# Shaping a nanobody interface with a BON domain-containing protein

The target is a BON domain-containing protein from *Nitrospirillum amazonense*, and the sequence studied may represent a single domain of it. The binder is a nanobody (VHH), and both chains are numbered sequentially rather than by an antibody convention.

Target sequence: MPRLPEVPLAFVVSAALRRHSLLSLQWLSVSGTGSEVTLRGRVDNWPLRTLAEHIAWAVPGVARVHNLVDVEP

Starting nanobody: QVQLQESGGGLVQAGGSLRLSCAASGGTSGILLMAWFRQAPGKAREFAAGIILGDGITDYEDSVKGRFTISRDNAKNTMYLQMNSLKPEDTAVYYCAAIVLTEGDDGDGDTIYRYWGKGTQVTVSS

Folding the sequences together gives this model.
Amino acid sequence: MPRLPEVPLAFVVSAALRRHSLLSLQWLSVSGTGSEVTLRGRVDNWPLRTLAEHIAWAVPGVARVHNLVDVEP
Amino acid sequence: QVQLQESGGGLVQAGGSLRLSCAASGGTSGILLMAWFRQAPGKAREFAAGIILGDGITDYEDSVKGRFTISRDNAKNTMYLQMNSLKPEDTAVYYCAAIVLTEGDDGDGDTIYRYWGKGTQVTVSS
Repeated sequence: MPRLPEVPLAFVVSAALRRHSLLSLQWLSVSGTGSEVTLRGRVDNWPLRTLAEHIAWAVPGVARVHNLVDVEP
Repeated sequence: QVQLQESGGGLVQAGGSLRLSCAASGGTSGILLMAWFRQAPGKAREFAAGIILGDGITDYEDSVKGRFTISRDNAKNTMYLQMNSLKPEDTAVYYCAAIVLTEGDDGDGDTIYRYWGKGTQVTVSS
């Protein structure tokens, strides 16, 4: 199928992480090029780190996620 | 469902200004960001500007940076694009878009949707 035009993926992922009710108070940043995104920052627990990655994968067009988020209780 | 209605397009001479509006209605509580895209004759639709709701962080395509300003009025659920120093190459149909997150239980089943407006024509004559 033809690909539709897309908002830059790092911008969409960043918006999702910043606005998600479970992640809005965590220290997260997103970078990336093309279809790859990199997650950095710090979250309180392992489930939140996993959630951040799942949100990134939910964005259409993301082909690779580099999860560099630290867990710091 | 989110519904988007653009307005403010028209004909303007090079060097002039226009202000586009996009009103969002329906299920707007999950909107993550709103954006403007444009499609020039014979070209693909391309991202022009975007704004993250809440924090107001913006992003711009390089060719419009410094000339276009995106903003939002939270009270009216309306996004704006102020277009200054317009050039003939800015001629395009401008589309409003919204990216919406629907959260699942404990983050399980989260989904992201994209909604489009019908577009508004901007024509810049020399």

The site on the target spans a loop from Pro5 to Pro8, a helix bearing Phe11, Val12, Ala15, Arg18 and Arg19, and the end of another helix near Ala58. The starting nanobody covers the loop largely with framework residues, meets the first helix with CDR1 and CDR2, and extends CDR3 toward the second.

All structures and effects on binding described here are computed, reflecting a prediction model's judgement of the interface rather than any measurement. Each mutant carries one or two swaps in the binder and is compared with the reference, the best design up to that point.

## CDR3 and CDR2 against the helices

With I112L, the nanobody is predicted to bind much more tightly. Binder Ile112 rests against target Ala58 and Val59, whereas the leucine meets target Pro60. The interface also adjusts elsewhere: binder Ile52 reaches target Ser14, the backbone of binder Leu101 hydrogen-bonds to target Arg19, and binder Asp110 pairs backbone to backbone with target Ala58. Binder Leu32 leaves target Ala16, and binder Glu103 gives up contacts with target His20 and the Ser21 backbone. The gain may owe more to this resettling than to leucine itself. This mutant becomes the reference.

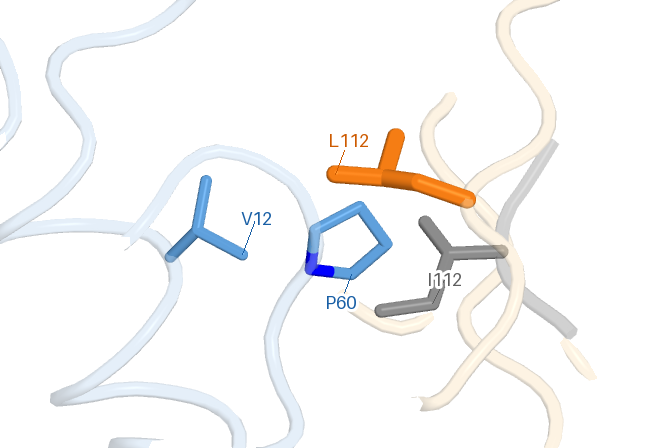
I112L beside target Val12 and Pro60, with the old binder laid onto the new pose, the old side chain in gray, the new one in orange and target residues in blue. Throughout, dashed lines are the polar contacts of just the one model drawn; the text goes by what most predictions agree on, which may be fewer bonds.

Together, I57F and G104L are expected to hurt binding. Binder Ile57 lies against target Arg18, and phenylalanine keeps that contact while adding target Phe11. Binder position 104 has no stable partner with either residue. The contacts do not explain the decline, and the reference stands.

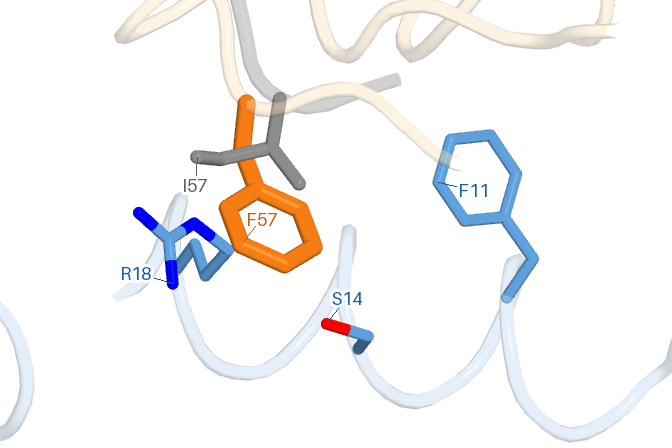
I57F with target Phe11, Ser14 and Arg18.

The swap I52L is predicted to diminish binding sharply. Binder Ile52 fits against target Phe11, Ser14 and Ala15, and leucine loses the serine contact. Because the two side chains are equal in size and differ in where they branch, this stretch of helix appears to select for shape as well as hydrophobicity. Isoleucine stays.

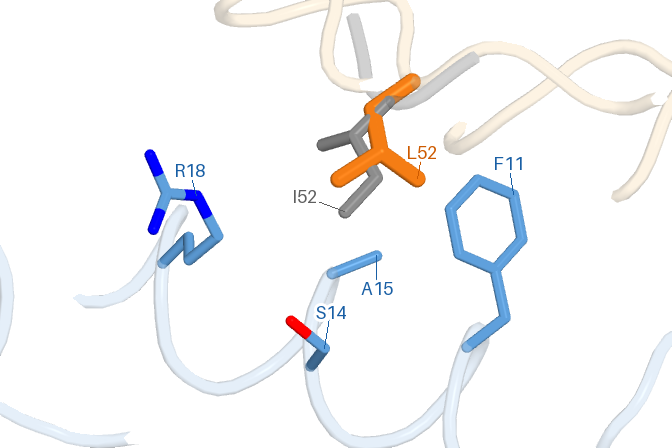
I52L among target Phe11, Ser14, Ala15 and Arg18.

A mutant carrying I57A and G109K is predicted to bind more tightly. Alanine at binder position 57 only grazes target Phe11 and Arg18. Binder Gly109 hardly reaches target Ala58, but lysine lies against it and hydrogen-bonds to the backbone of target Trp57 and Val62. Carbonyls exposed near the end of a helix suit a long, positively charged donor, which plausibly explains the gain, although neither swap is tested alone. Both enter the reference.

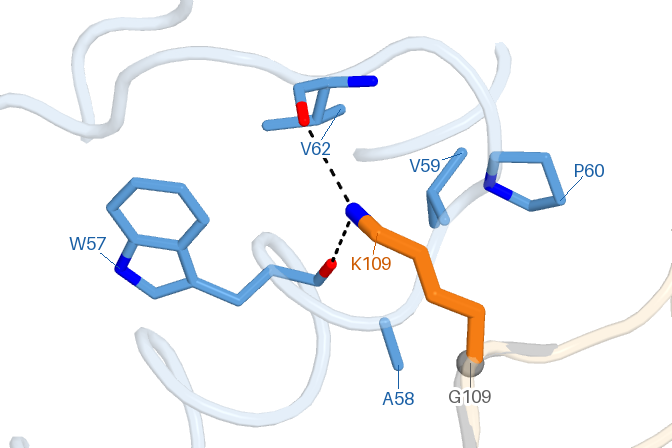
G109K near target Trp57, Ala58, Val59, Pro60 and Val62.

## The target's N-terminal loop

Combining I99V with R114Y is expected to help binding. The smaller valine at binder position 99 largely withdraws from target Val7. Where binder Arg114 only brushes target Pro5, tyrosine lies along target Glu6 and Val7 and hydrogen-bonds to the Val7 backbone. Binder Leu112 also gains target Val12. A ring tipped with a hydroxyl seems well matched to a loop offering both nonpolar surface and exposed backbone, though the valine may contribute by making room. The pair is carried forward.

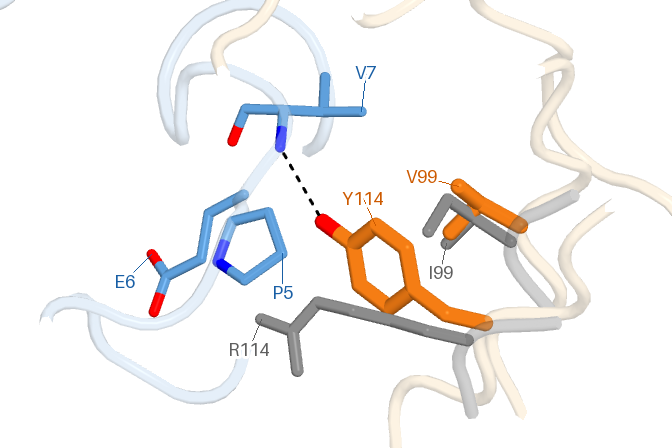
R114Y and I99V alongside target Pro5, Glu6 and Val7.

The D55V and Y114F mutant is predicted to bind far more weakly. No reliable arrangement of the complex emerges, so its contacts are unknown. In the reference, binder Asp55 forms a salt bridge with target Arg18, and binder Tyr114 bonds to the backbone of target Val7. Valine lacks the charge and phenylalanine the hydroxyl, so either loss could be responsible. Neither swap is kept.

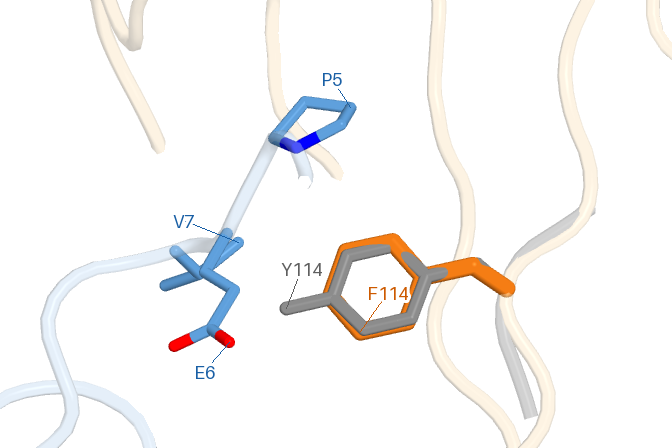
Y114F laid onto the earlier design's pose, with target Pro5, Glu6 and Val7.

## CDR3 around target Ala58 and Pro60

The reversion L112I leaves predicted binding essentially unchanged. Isoleucine now touches target Val12 and Pro60, just as leucine does. Given the large effect of the opposite swap earlier, the choice appears to depend on context, perhaps because the intervening swaps now hold CDR3 in place. The reference retains leucine.

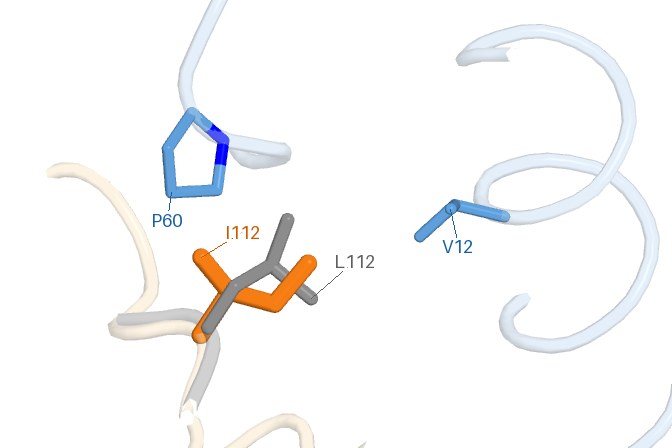
L112I with target Val12 and Pro60.

Pairing G30S with D110G is expected neither to help nor to hurt. Binder position 30 remains at the fringe of target Arg19. Glycine at binder position 110 loses the aspartate's packing against target Ala58 but preserves the backbone hydrogen bond, while binder Lys109 adds a bond to the backbone of target Val59. The reference is unchanged.

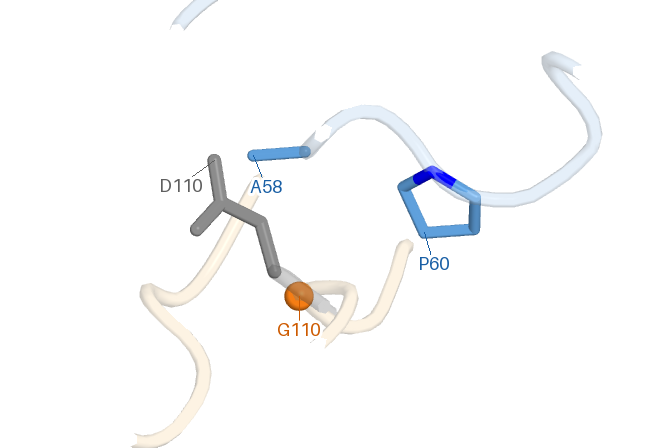
D110G next to target Ala58 and Pro60.

With D105S and K109R, the nanobody is predicted to bind about as tightly as the reference. Binder position 105 makes no lasting contact in either form. Binder Arg109 rests on target Ala58 and bonds to the backbone of target Val59 and Val62, where lysine uses Trp57 and Val62. Either long cationic side chain seems able to serve this region. The swaps are not adopted.

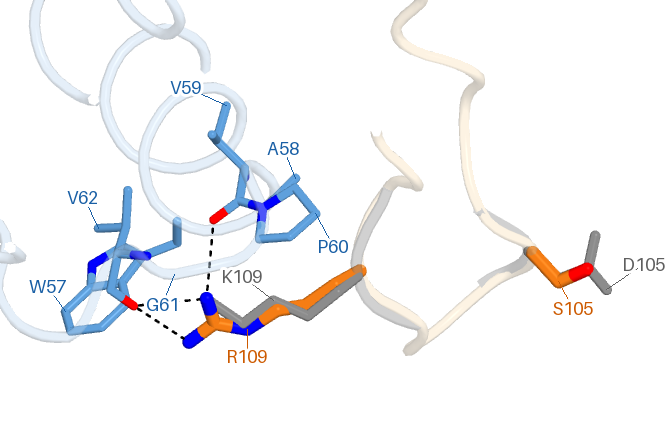
K109R and D105S with the target segment from Trp57 to Val62.

On its own, D110G makes no appreciable difference to predicted binding. The backbone bond to target Ala58 again survives the loss of packing, while binder Leu101 gains target Pro60 and binder Lys109 bonds to the backbone of target Val59. Binder position 110 therefore seems to contribute chiefly through its main chain. Aspartate remains in the reference.

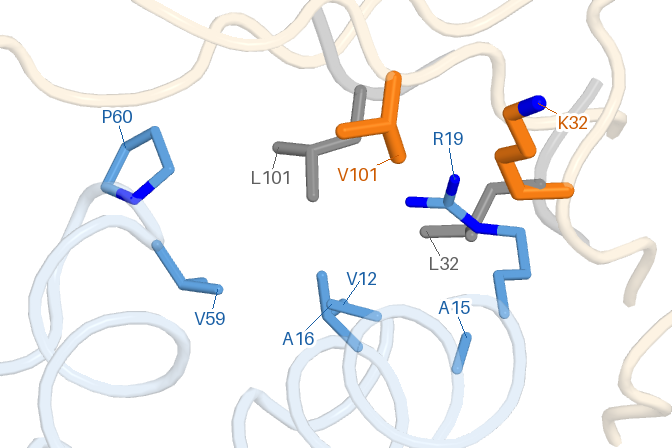
The single swap D110G with target Ala58 and Pro60.

## The surroundings of target Arg19

Introducing L32K and L101V is predicted to diminish binding greatly. Binder Leu32 covers target Ala15 and Arg19, whereas lysine loses the alanine and brings a positive charge close to the arginine. Valine at binder position 101 scarcely meets target Arg19, and the backbone hydrogen bond disappears. Charge repulsion and the missing bond are both plausible causes, and the mutant is set aside.

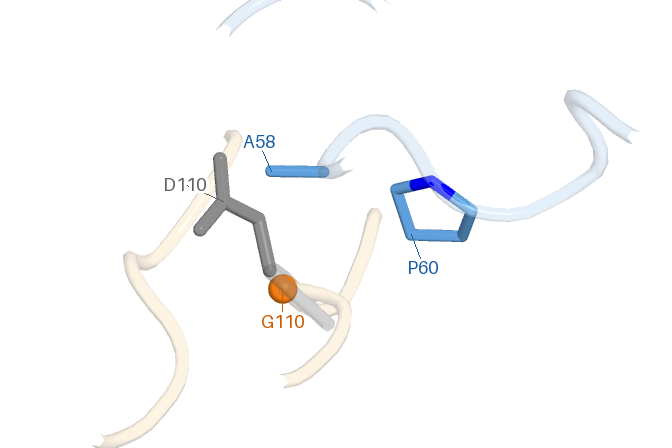
L32K and L101V with target Val12, Ala15, Ala16, Arg19, Val59 and Pro60.

The combination of L32F and L112N is expected to hurt binding severely. Phenylalanine at binder position 32 keeps target Ala15 and Arg19 and adds Val12, while asparagine at binder position 112 loses target Val12 and retains only Pro60. Binder Asp55 no longer packs against target Arg18, and binder Leu101 loses its bond to target Arg19. The ring may displace its neighbours, and a polar amide probably suits the nonpolar patch poorly. The reference holds.

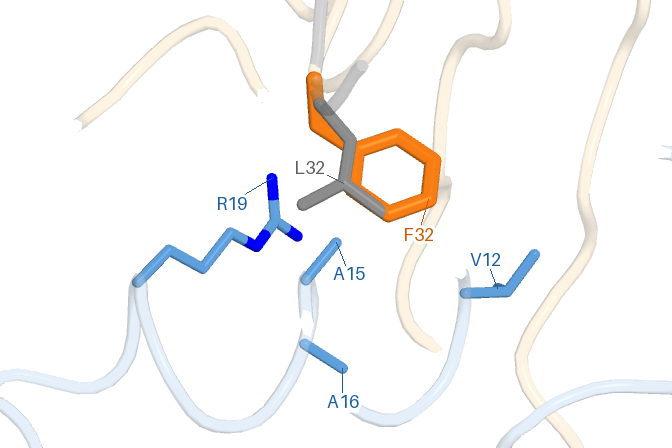
L32F against target Val12, Ala15, Ala16 and Arg19.

The mutant with I51M and L101Q is predicted to bind more weakly. Binder position 51 only skims target Phe11 with either side chain. Binder Gln101 loosely approaches target Ala16, Arg19 and Val59, without leucine's backbone bond to Arg19. The side chain here may help position the main chain for that bond, although an effect of the methionine cannot be excluded. Both swaps are dropped.

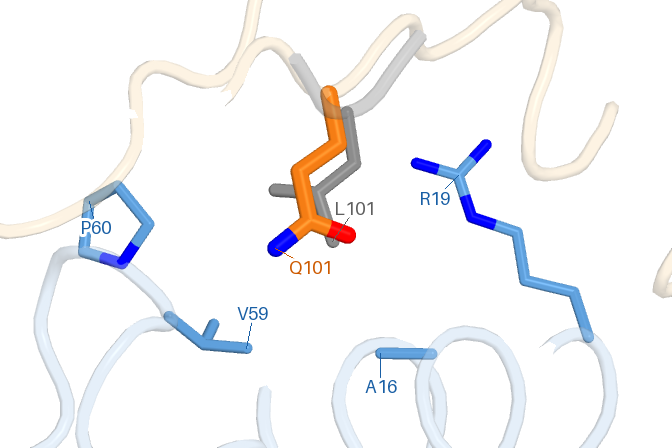
L101Q near target Ala16, Arg19, Val59 and Pro60.

Joining G30H to L32F is predicted to diminish binding. Histidine at binder position 30 loses glycine's faint contact with target Arg19, and binder Phe32 lies across target Ala15, Ala16 and Arg19. The bond from binder Leu101 to target Arg19 vanishes in both Phe32 mutants, suggesting that the ring disturbs it. The milder decline here hints that Asn112 carries its own cost in the earlier binder. Neither swap is retained.

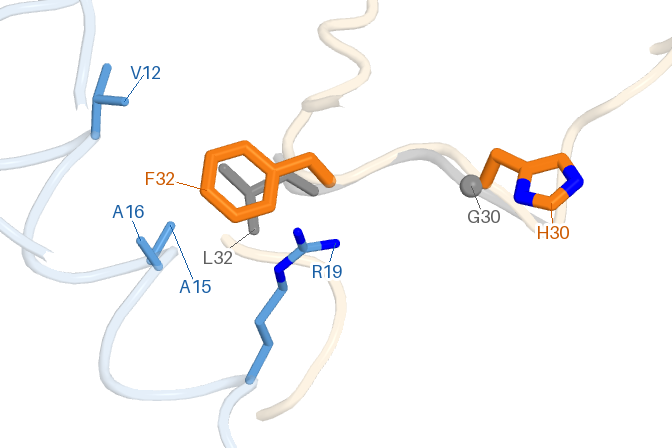
L32F and G30H with target Val12, Ala15, Ala16 and Arg19.

## Around target Val7 and Phe11

With I51V and V99N, the nanobody is predicted to bind much more weakly. Binder positions 51 and 99 keep their marginal contacts with target Phe11 and Val7, respectively, but binder Tyr114 loses its packing against target Val7. A polar asparagine may unsettle the nonpolar surroundings of the tyrosine, though the two swaps cannot be separated. The reference stays as it is.

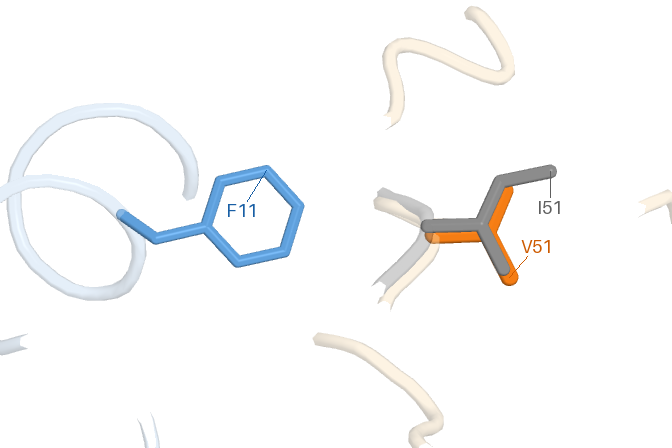
I51V beside target Phe11.

The swaps L101K and Y114I are expected to hurt binding substantially. Binder Lys101 rests on target Ala16 and lacks the bond to target Arg19. Binder Ile114 merely brushes target Glu6, giving up the tyrosine's packing and hydrogen bond. Binder Phe37, Arg45 and Trp116 all lose target Pro5, which suggests that the target loop slips away from the framework. This mutant is not carried forward.

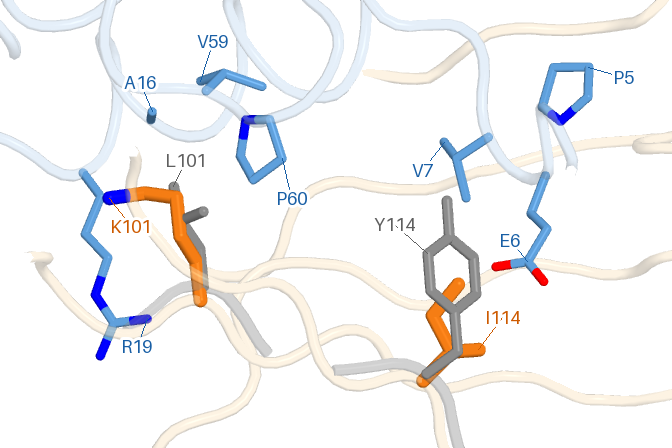
Y114I and L101K with target Pro5 to Val7, Ala16, Arg19, Val59 and Pro60.

For D59L with Y114L, predicted binding is far weaker. Leucine at binder position 59 keeps the aspartate's contact with target Phe11 and adds Pro8, while binder Leu114 trades target Glu6 and Val7 for Leu4. Binder Leu33 loses target Val7, and binder Phe37 and Arg45 lose target Pro5. A new backbone bond from binder Ser29 to target Arg19 and contact between binder Leu112 and target Val59 apparently fail to compensate. The recurring disruption suggests that binder Tyr114 steadies the target loop, although it is never replaced alone. The reference is kept.

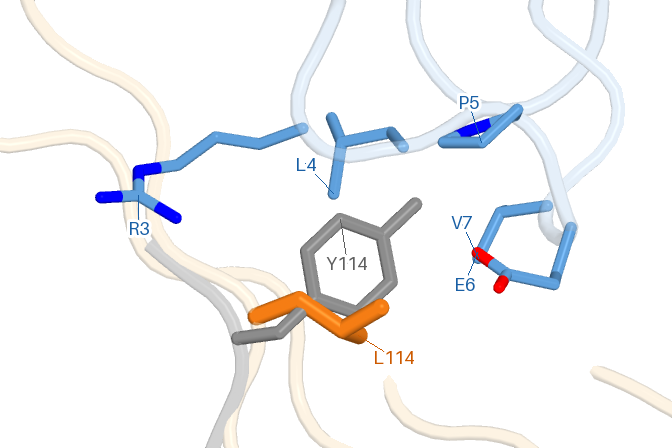
Y114L with the target segment from Arg3 to Val7.

## The interface as a whole

The best design overall carries I57A, I99V, G109K, I112L and R114Y. It is predicted to bind much more tightly than the starting nanobody, and its interface is modelled with confidence.

Final nanobody: QVQLQESGGGLVQAGGSLRLSCAASGGTSGILLMAWFRQAPGKAREFAAGIILGDGATDYEDSVKGRFTISRDNAKNTMYLQMNSLKPEDTAVYYCAAVVLTEGDDGDKDTLYYYWGKGTQVTVSS

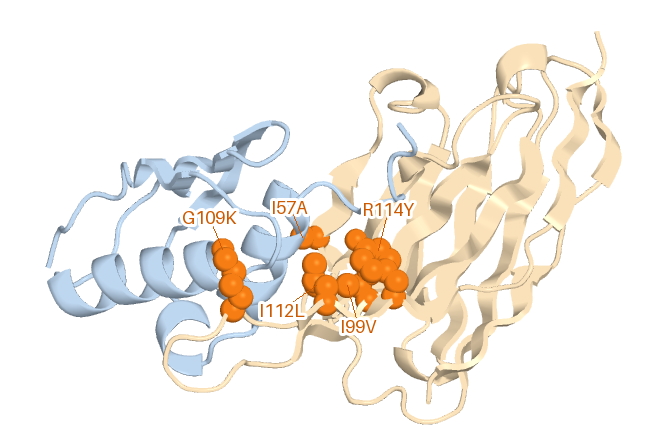
The final complex, with the target in pale blue, the binder in pale orange and side chains that differ from the start as orange spheres.

Along the target's N-terminal loop, the predictions favor tyrosine at binder position 114, supplying both packing and a hydrogen bond, with a nonpolar residue at 99. Binder Leu33, Phe37, Arg45, Phe47 and Trp116 complete this surface, though none is varied. On the first target helix, they favor binder Ile52 against the Phe11 patch and the retention of binder Asp55 opposite target Arg18 and binder Leu32 and Leu101 around target Arg19. Near the end of the second helix, they favor lysine or arginine at binder position 109 and leucine or isoleucine at 112, while 110 appears to need only its backbone bond.

The clearest single swap to avoid is I52L. On the less direct evidence of paired swaps, the predictions also disfavor positive charge or aromatic bulk at binder position 32, asparagine at 99 or 112, and the replacements tried for binder Leu101 and Tyr114. Added hydrophobic contact is no assurance of tighter predicted binding: the favored designs combine closely fitting nonpolar side chains with hydrogen bonds to the target's exposed backbone.